Nanobody mutations against an Arcicella dehydratase

The binder covers a patch of 3-hydroxyacyl-[acyl-carrier-protein] dehydratase from Arcicella that runs from the N-terminus across loops and short helices to a neighbouring strand. The surface mixes hydrophobic side chains with exposed backbone and some positive charges.

Target sequence: MKALLETNFGKILSTETQENKVIFEVSLNAKHDIYQGHFPFKPIVPGVCTLQLVRELLEIHLGKKLRFSSSKNVKFSGMIDPNTTPQITVEIQNLTTDSTQKIKASVFCKEQTFCKYDGEYVMQ

Starting nanobody sequence: QVQLVESGGGLVQAGASLRLSCAASGSVNWDDVAEPGWYRQAPGKQRELVAAIFLLLDIKNYADSVKGRFTISRDRAKNMVYLQMNSLKPEDTAVYYCNFLYLDDEKLKSSWGQGTQVTVSS

The two are predicted to dock like this:
């Protein structure tokens, strides 16, 4: 799949790095081509795009391409409408220096959580 | 282009079961399919997710209102995606749509079926 951020899906507005986590503020492009089919009169970020965005942000932070290995505890707890929620926060925790990253990801805006999961990625 | 046709809807009593089927046709390459799913739209409401499979992660995602009652599955050999709906309630009444998110020339695209009506009477 072509990288979402290379298709103008959204933009990184800011990055905050802490000891074992990174926090991204990301704007969403409500005019992105994917919304022509999802949904024709009300754009909703597809769940697969949320997961792909987290991977791309992690790759940017690490400076490495990643191979997805596994995930667990995946929960989608809300739909993202990019018109009403034009900016989201992506928090990636449990970062290490290891070649295998077992991270906790959270995607939210203020008090509204959209997605949380545990993911395992291997540096390539 | 992937074409989708839903079937299996109907009128049933509360507590009954139905199995919806989504037939995918055209040049279906499952390696290019990212997210097969079922959505529904009740009269006067927005279309909402019911169930999806994130094929890359091999995980299933369900709306809270259907967890434990509905099961999404697929049959690669037959190019089918199913929604098993148990313990149906009147609030499950809606038109149910099959959706595939798939890669076409490395771009993510979406195809929808025409929908199948499910009516659950009390």
């Amino acid at each position: 799949m072509k990288a979402l951020l290379e298709t103008n899906f959204g933009k990184i507005l800011s990055t905050e790095t802490q000891e074992n986590k990174v926090i991204f503020e990301v704007s969403l492009n409500a005019k992105h081509d994917i919304y022509q089919g999802h949904f024709p009169f009300k754009p909703i970020v597809p769940g697969v795009c949320t997961l792909q965005l987290v991977r791309e942000l992690l790759e940017i932070h690490l400076g490495k391409k990643l191979r997805f290995s596994s995930s667990k505890n995946v929960k989608f707890s809300g739909m993202i409408d990019p018109n009403t929620t034009p900016q989201i926060t992506v928090e990636i925790q449990n970062l290490t220096t290891d070649s295998t990253q077992k991270i906790k990801a959270s995607v939210f805006c203020k008090e509204q959580t959209f997605c949380k999961y545990d993911g395992e990625y291997v540096m390539q | 282009q992937v074409q989708l046709v839903e079937s299996g809807g109907g009128l049933v009593q509360a507590g009954a079961s139905l199995r919806l089927s989504c037939a995918a046709s055209g040049s279906v390459n499952w390696d290019d399919v990212a997210e097969p799913g079922w959505y529904r739209q009740a009269p006067g409401k927005q279309r909402e997710l019911v169930a999806a499979i994130f094929l890359l992660l091999d995980i299933k995602n369900y709306a809270d209102s259907v967890k434990g009652r509905f099961t999404i599955s697929r049959d690669r050999a037959k190019n089918m995606v199913y929604l098993q709906m148990n313990s149906l309630k009147p609030e499950d009444t809606a038109v149910y749509y099959c959706n595939f998110l798939y890669l076409d020339d490395e771009k993510l695209k979406s195809s929808w079926g025409q929908g199948t009506q499910v009516t659950v009477s009390s």

Numbering is sequential along each chain, not by an antibody scheme, and residues are the binder's unless assigned to the target. All structures, and all verdicts on binding, are computed rather than measured. Each variant is built on and compared with the reference, the best design so far.

Does Phe54Met/Asn61Leu/Leu108Val make the binder less effective?

Prediction: yes, less effective. In the reference, CDR2's Phe54 lies against target Gly47, Leu51 and Phe76, Asn61 against target Phe76, and CDR3's Leu108 against target Met1 and Ile34. The variant cannot be placed reliably, and no single mutation can be blamed.

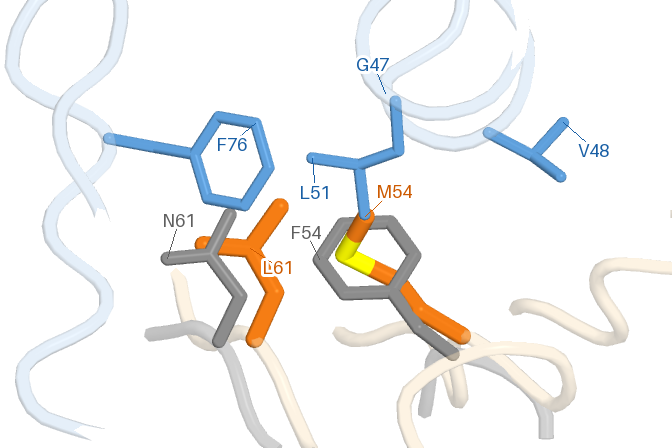
Phe54Met and Asn61Leu near target Gly47, Leu51 and Phe76, with old side chains gray, new ones orange and the target blue. Here and below, any dashes link polar atoms that lie close in one sampled model; the description keeps to bonds found in a majority of the models.

How would you describe the impact of Ile59Phe on binding?

Prediction: positive, most likely. Ile59 in CDR2 touches target Val74, while phenylalanine also reaches target Phe76. The broader ring plausibly covers this hydrophobic patch better. The variant becomes the reference.

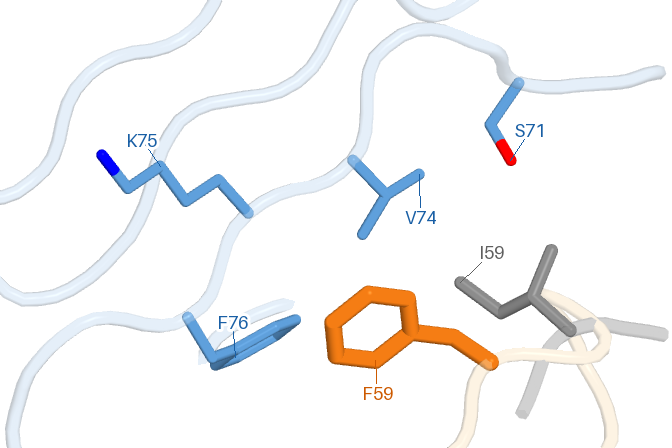
Ile59Phe beside target Val74 and Phe76.

Is Glu106Gly harmful or helpful?

Prediction: very harmful, apparently. Glu106 in CDR3 makes a backbone-to-backbone hydrogen bond with target Lys2, and the variant has no dependable pose. Glycine could still make that bond, so the contacts do not explain the loss.

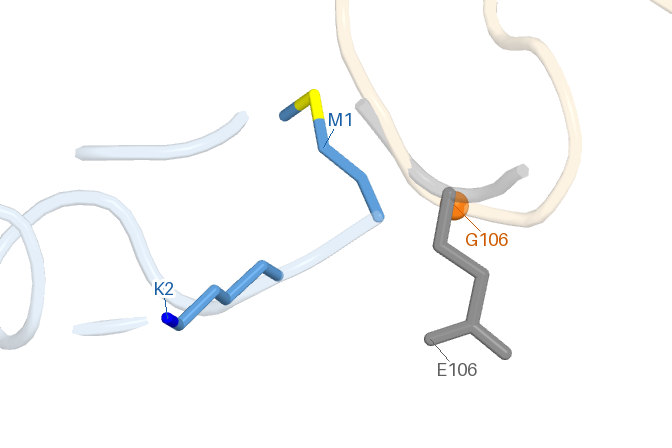
Glu106Gly laid onto the earlier pose, by target Met1 and Lys2.

Were the binder to carry Leu56Glu, how would it fare?

Prediction: likely better than the reference. Leu56 in CDR2 rests on target Phe68. Glutamate keeps that contact and adds a salt bridge to target Arg55, while Phe54 and Asn61 recover packing. Either effect may contribute, and the mutation is kept.

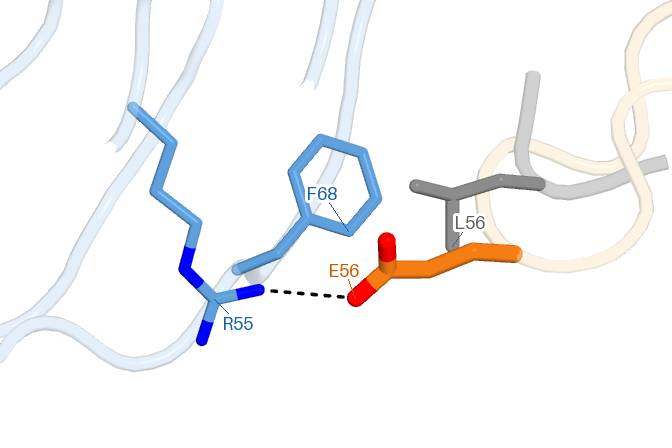
Leu56Glu with target Arg55 and Phe68.

Does Leu103Met/Leu108Ser weaken binding?

Prediction: yes, it weakens it. Both CDR3 leucines touch target Met1. Met103 moves to target Leu4 and Gln52, Ser108 retains only target Ile34, and Glu106 loses its backbone bond. Together they seem to loosen the hold on the target's N-terminus.

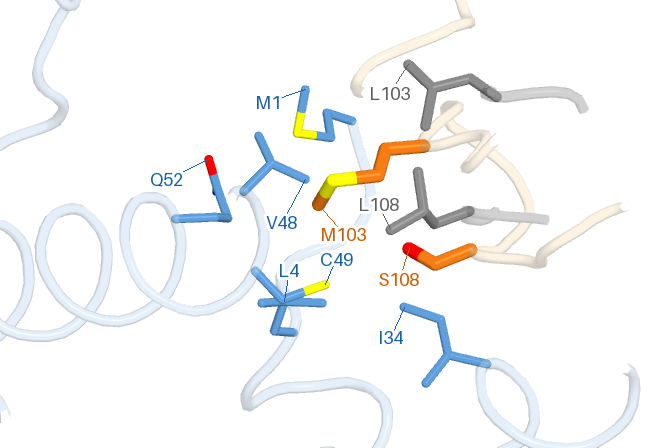
Leu103Met and Leu108Ser near target Met1, Leu4, Ile34 and Gln52.

What impact does Glu35Ile/Leu101His have on binding?

Prediction: strongly negative, most likely. Glu35 in CDR1 hydrogen-bonds to the backbone of target Val48, which isoleucine's side chain cannot do, and Ile35 meets target Pro46 instead. In CDR3, His101 trades leucine's contacts with target His38, Pro46 and Val48 for Ile34. The binder docks differently.

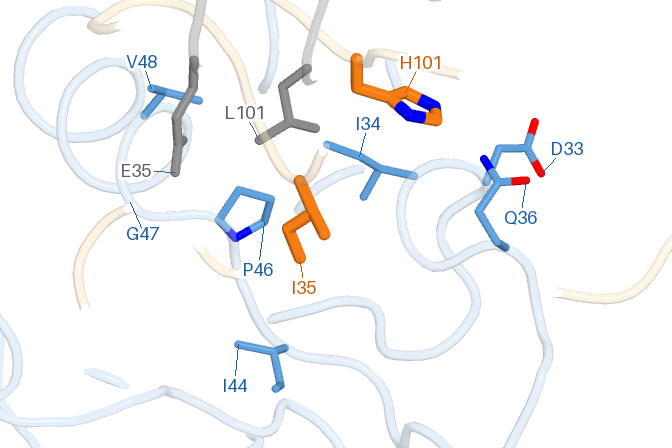
Glu35Ile and Leu101His near target Ile34, Pro46 and Val48.

Is Leu57Val harmful or helpful?

Prediction: harmful, apparently. Leu57 in CDR2 spans target Leu51, Phe68, Ser71 and Val74. Valine no longer reaches Val74, which suggests it is too short for this hollow.

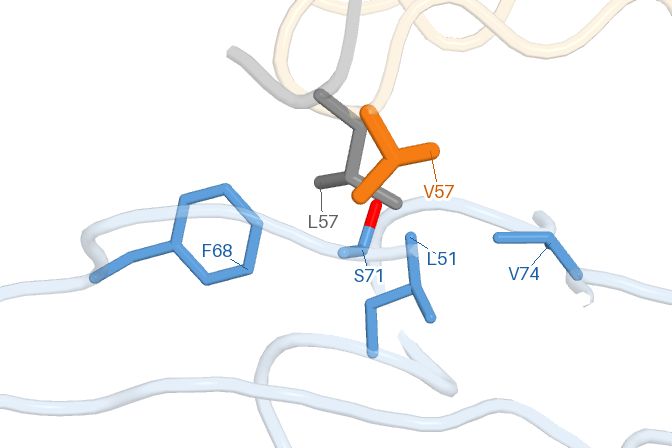
Leu57Val among target Leu51, Phe68, Ser71 and Val74.

How would a binder carrying Phe54Trp/Phe59Ile/Asn99Ser fare?

Prediction: likely far worse than the reference. Trp54 adds target Val48, but Ile59 gives up target Phe76, and Ser99 in CDR3 loses asparagine's faint touch on target His38. Neighbouring Leu57 leaves target Leu51, perhaps crowded by tryptophan. The variant also undoes an earlier gain, so blame is uncertain.

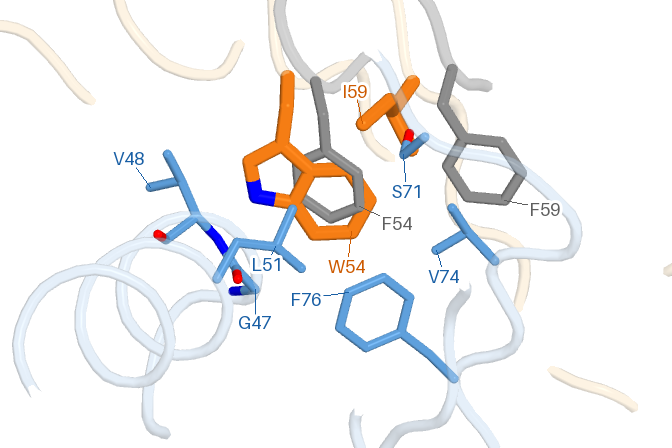
Phe54Trp and Phe59Ile near target Val48, Leu51, Val74 and Phe76.

Does Glu35Phe/Leu108Gln make the binder less effective?

Prediction: yes, much less effective. Phenylalanine cannot reproduce Glu35's hydrogen bond to target Val48, and glutamine puts a polar group where leucine meets target Met1 and Ile34. No trustworthy pose emerges, and either mutation could be responsible.

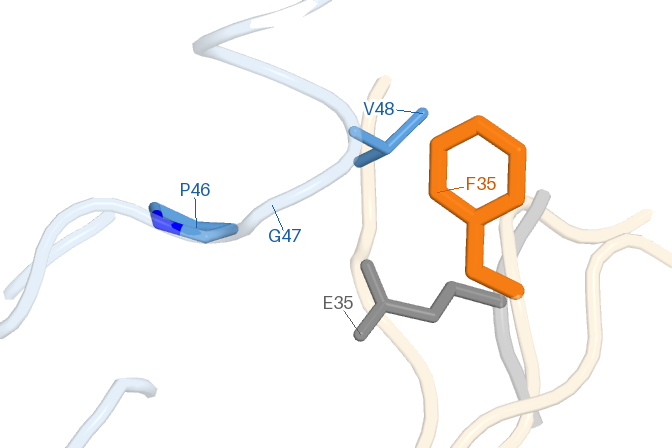
Glu35Phe laid onto the earlier pose, by target Pro46, Gly47 and Val48.

How would you describe the impact of Glu35Ile/Asn61Val/Glu106Gly?

Prediction: strongly negative, most likely. Ile35 again exchanges the bond to target Val48 for contact with Pro46, Val61 leaves target Phe76, and Gly106's backbone bonds to target Arg55 instead of Lys2. These new partners belong to a different pose, so they are not simply local effects.

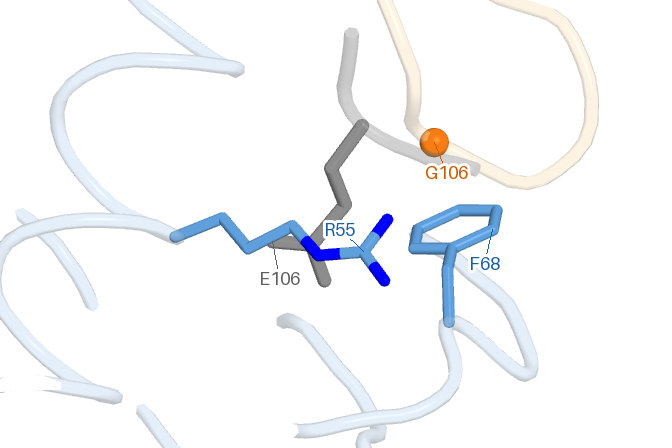
Glu106Gly near target Arg55 and Phe68, with the old binder laid onto the new pose.

Is Phe54Ile/Leu57Ile/Leu103Thr harmful or helpful?

Prediction: helpful, apparently. Ile54 keeps phenylalanine's partners and adds target Val48. Ile57 holds target Leu51, Phe68 and Val74 but releases Ser71, and Thr103 still touches target Met1. Branched aliphatic side chains may fit the hydrophobic patch well, though the credit cannot be divided. All three carry forward.

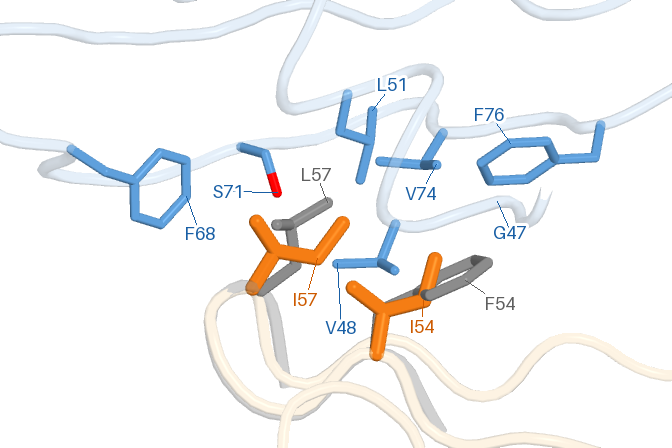
Phe54Ile and Leu57Ile against target Val48, Leu51, Phe68, Val74 and Phe76.

Were the binder to carry Ile54Leu/Ile57Val/Leu101Gln, how would it fare?

Prediction: likely worse than the reference. Leu54 loses target Val48 and Leu51, and Val57 again misses target Val74. Gln101 keeps target Pro46 but swaps Ile34 and His38 for Val48. Thinner hydrophobic packing is a plausible cause, as is Ser110's lost bond to target Gly37.

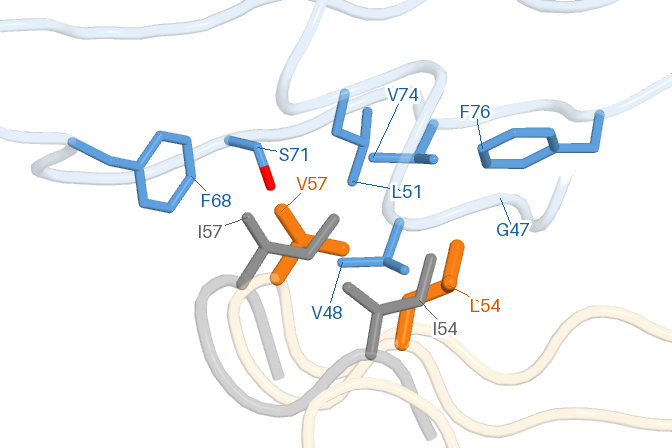
Ile54Leu and Ile57Val near target Val48, Leu51, Ser71 and Val74.

Does Glu35Asn weaken binding?

Prediction: yes, greatly. Asparagine keeps glutamate's hydrogen bond and packing with target Val48, but the binder shifts, breaking the bonds from Glu106 to target Lys2 and Ser110 to target Gly37. Glutamate's length or charge may hold the binder in register.

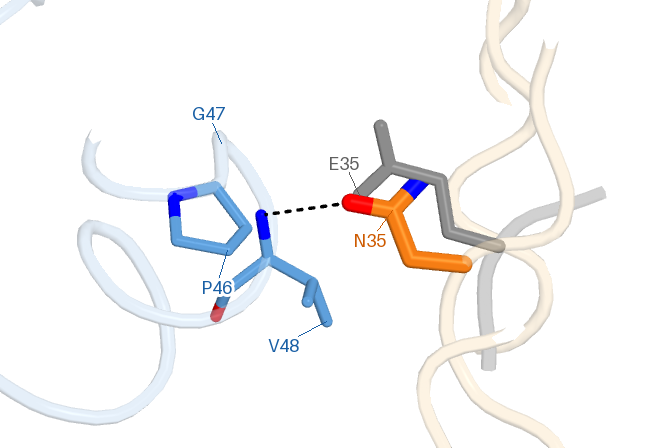
Glu35Asn by target Pro46, Gly47 and Val48.

What impact does Phe59Met have on binding?

Prediction: strongly negative, most likely. Both side chains touch target Val74 and Phe76, so the contacts alone do not explain it. A rigid, flat ring may suit this surface better than a flexible chain.

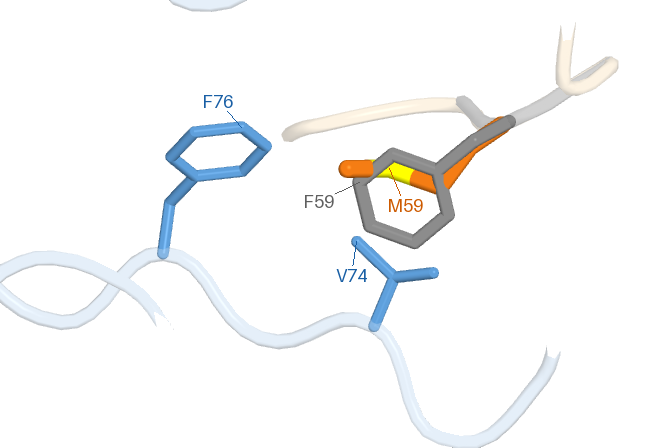
Phe59Met beside target Val74 and Phe76.

Is Trp30Pro/Leu101Val harmful or helpful?

Prediction: helpful, apparently. Position 30 in CDR1 has no lasting target contact either way. Leu101 sits against target Ile34, His38 and Pro46, whereas valine only grazes His38, Pro46 and Val48. Glu35 gains a bond to target Gly47's backbone, and Ser110 one to target His38. Valine may make room, or proline may stiffen CDR1. Both are kept.

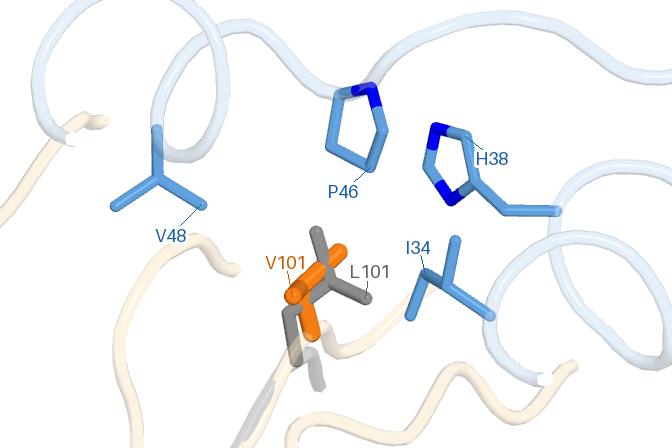
Leu101Val near target Ile34, His38, Pro46 and Val48.

How would a binder carrying Asn29Asp/Glu106Gly fare?

Prediction: likely on par with the reference, which stays. Position 29 in CDR1 remains off the interface, and Gly106 preserves the backbone bond to target Lys2. Glycine's earlier penalty thus seems to depend on the surrounding sequence.

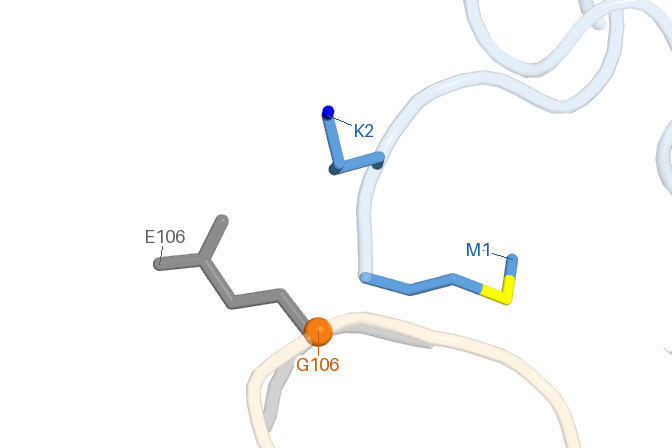
Glu106Gly by target Met1 and Lys2.

Does Pro36Leu/Glu106Asp make the binder less effective?

Prediction: no, about equally effective. Position 36 in CDR1 makes no stable contact before or after. Asp106 keeps the bond to target Lys2 and adds contact with Met1. Extra packing by Val101 may offset the bonds that Ser110 and Trp112 lose to target Gly37. The reference stays.

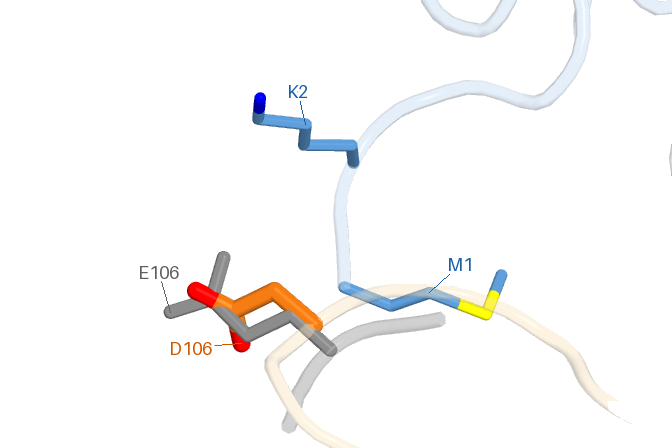
Glu106Asp by target Met1 and Lys2.

How would you describe the impact of Glu56Lys/Glu106His?

Prediction: negligible, most likely. Lysine replaces the salt bridge to target Arg55 with a like-charge pairing, while His106 keeps the backbone bond to target Lys2. The salt bridge looks dispensable here, unless histidine compensates. Neither mutation is kept.

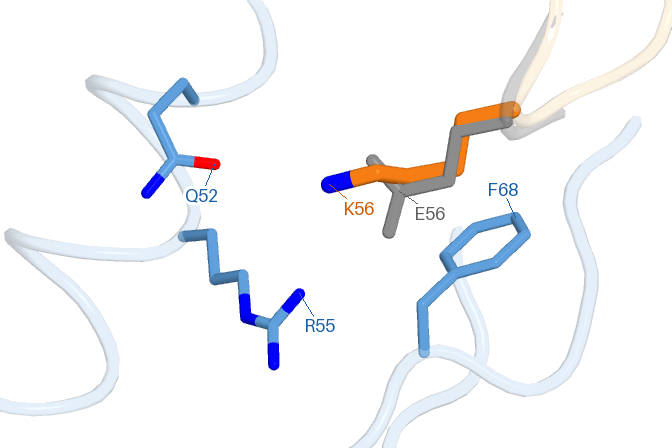
Glu56Lys near target Gln52, Arg55 and Phe68.

The best design carries Trp30Pro/Phe54Ile/Leu56Glu/Leu57Ile/Ile59Phe/Leu101Val/Leu103Thr. It is predicted to bind far better than the start, with a confidently modelled interface.

Final sequence: QVQLVESGGGLVQAGASLRLSCAASGSVNPDDVAEPGWYRQAPGKQRELVAAIILEIDFKNYADSVKGRFTISRDRAKNMVYLQMNSLKPEDTAVYYCNFVYTDDEKLKSSWGQGTQVTVSS

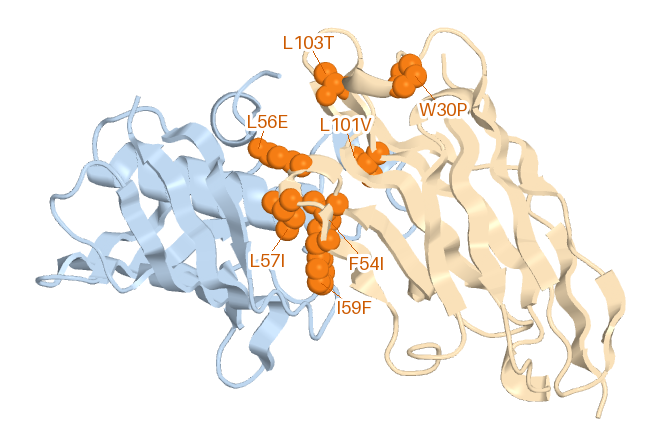
The final complex, target pale blue and binder pale orange, with side chains that differ from the start as orange spheres.

The predictions favor close hydrophobic packing by CDR2 on target Val48, Leu51, Phe68, Val74 and Phe76: phenylalanine at 59 and, on the evidence of combined mutations, isoleucine at 54 and 57. They favor Glu35 bonding to the backbone of target Gly47 and Val48, and, less certainly, Leu108 against target Met1 and a small hydrophobic residue at 101. Ser110 and framework Trp112 bond to target Gly37 in the final model.

Position 106 binds through its backbone and accepts varied side chains in the later variants. Position 56 does better with glutamate than leucine, though its charge appears negotiable. The predictions argue against replacing Glu35, shortening position 57 to valine, or exchanging the ring at 59 for methionine or isoleucine.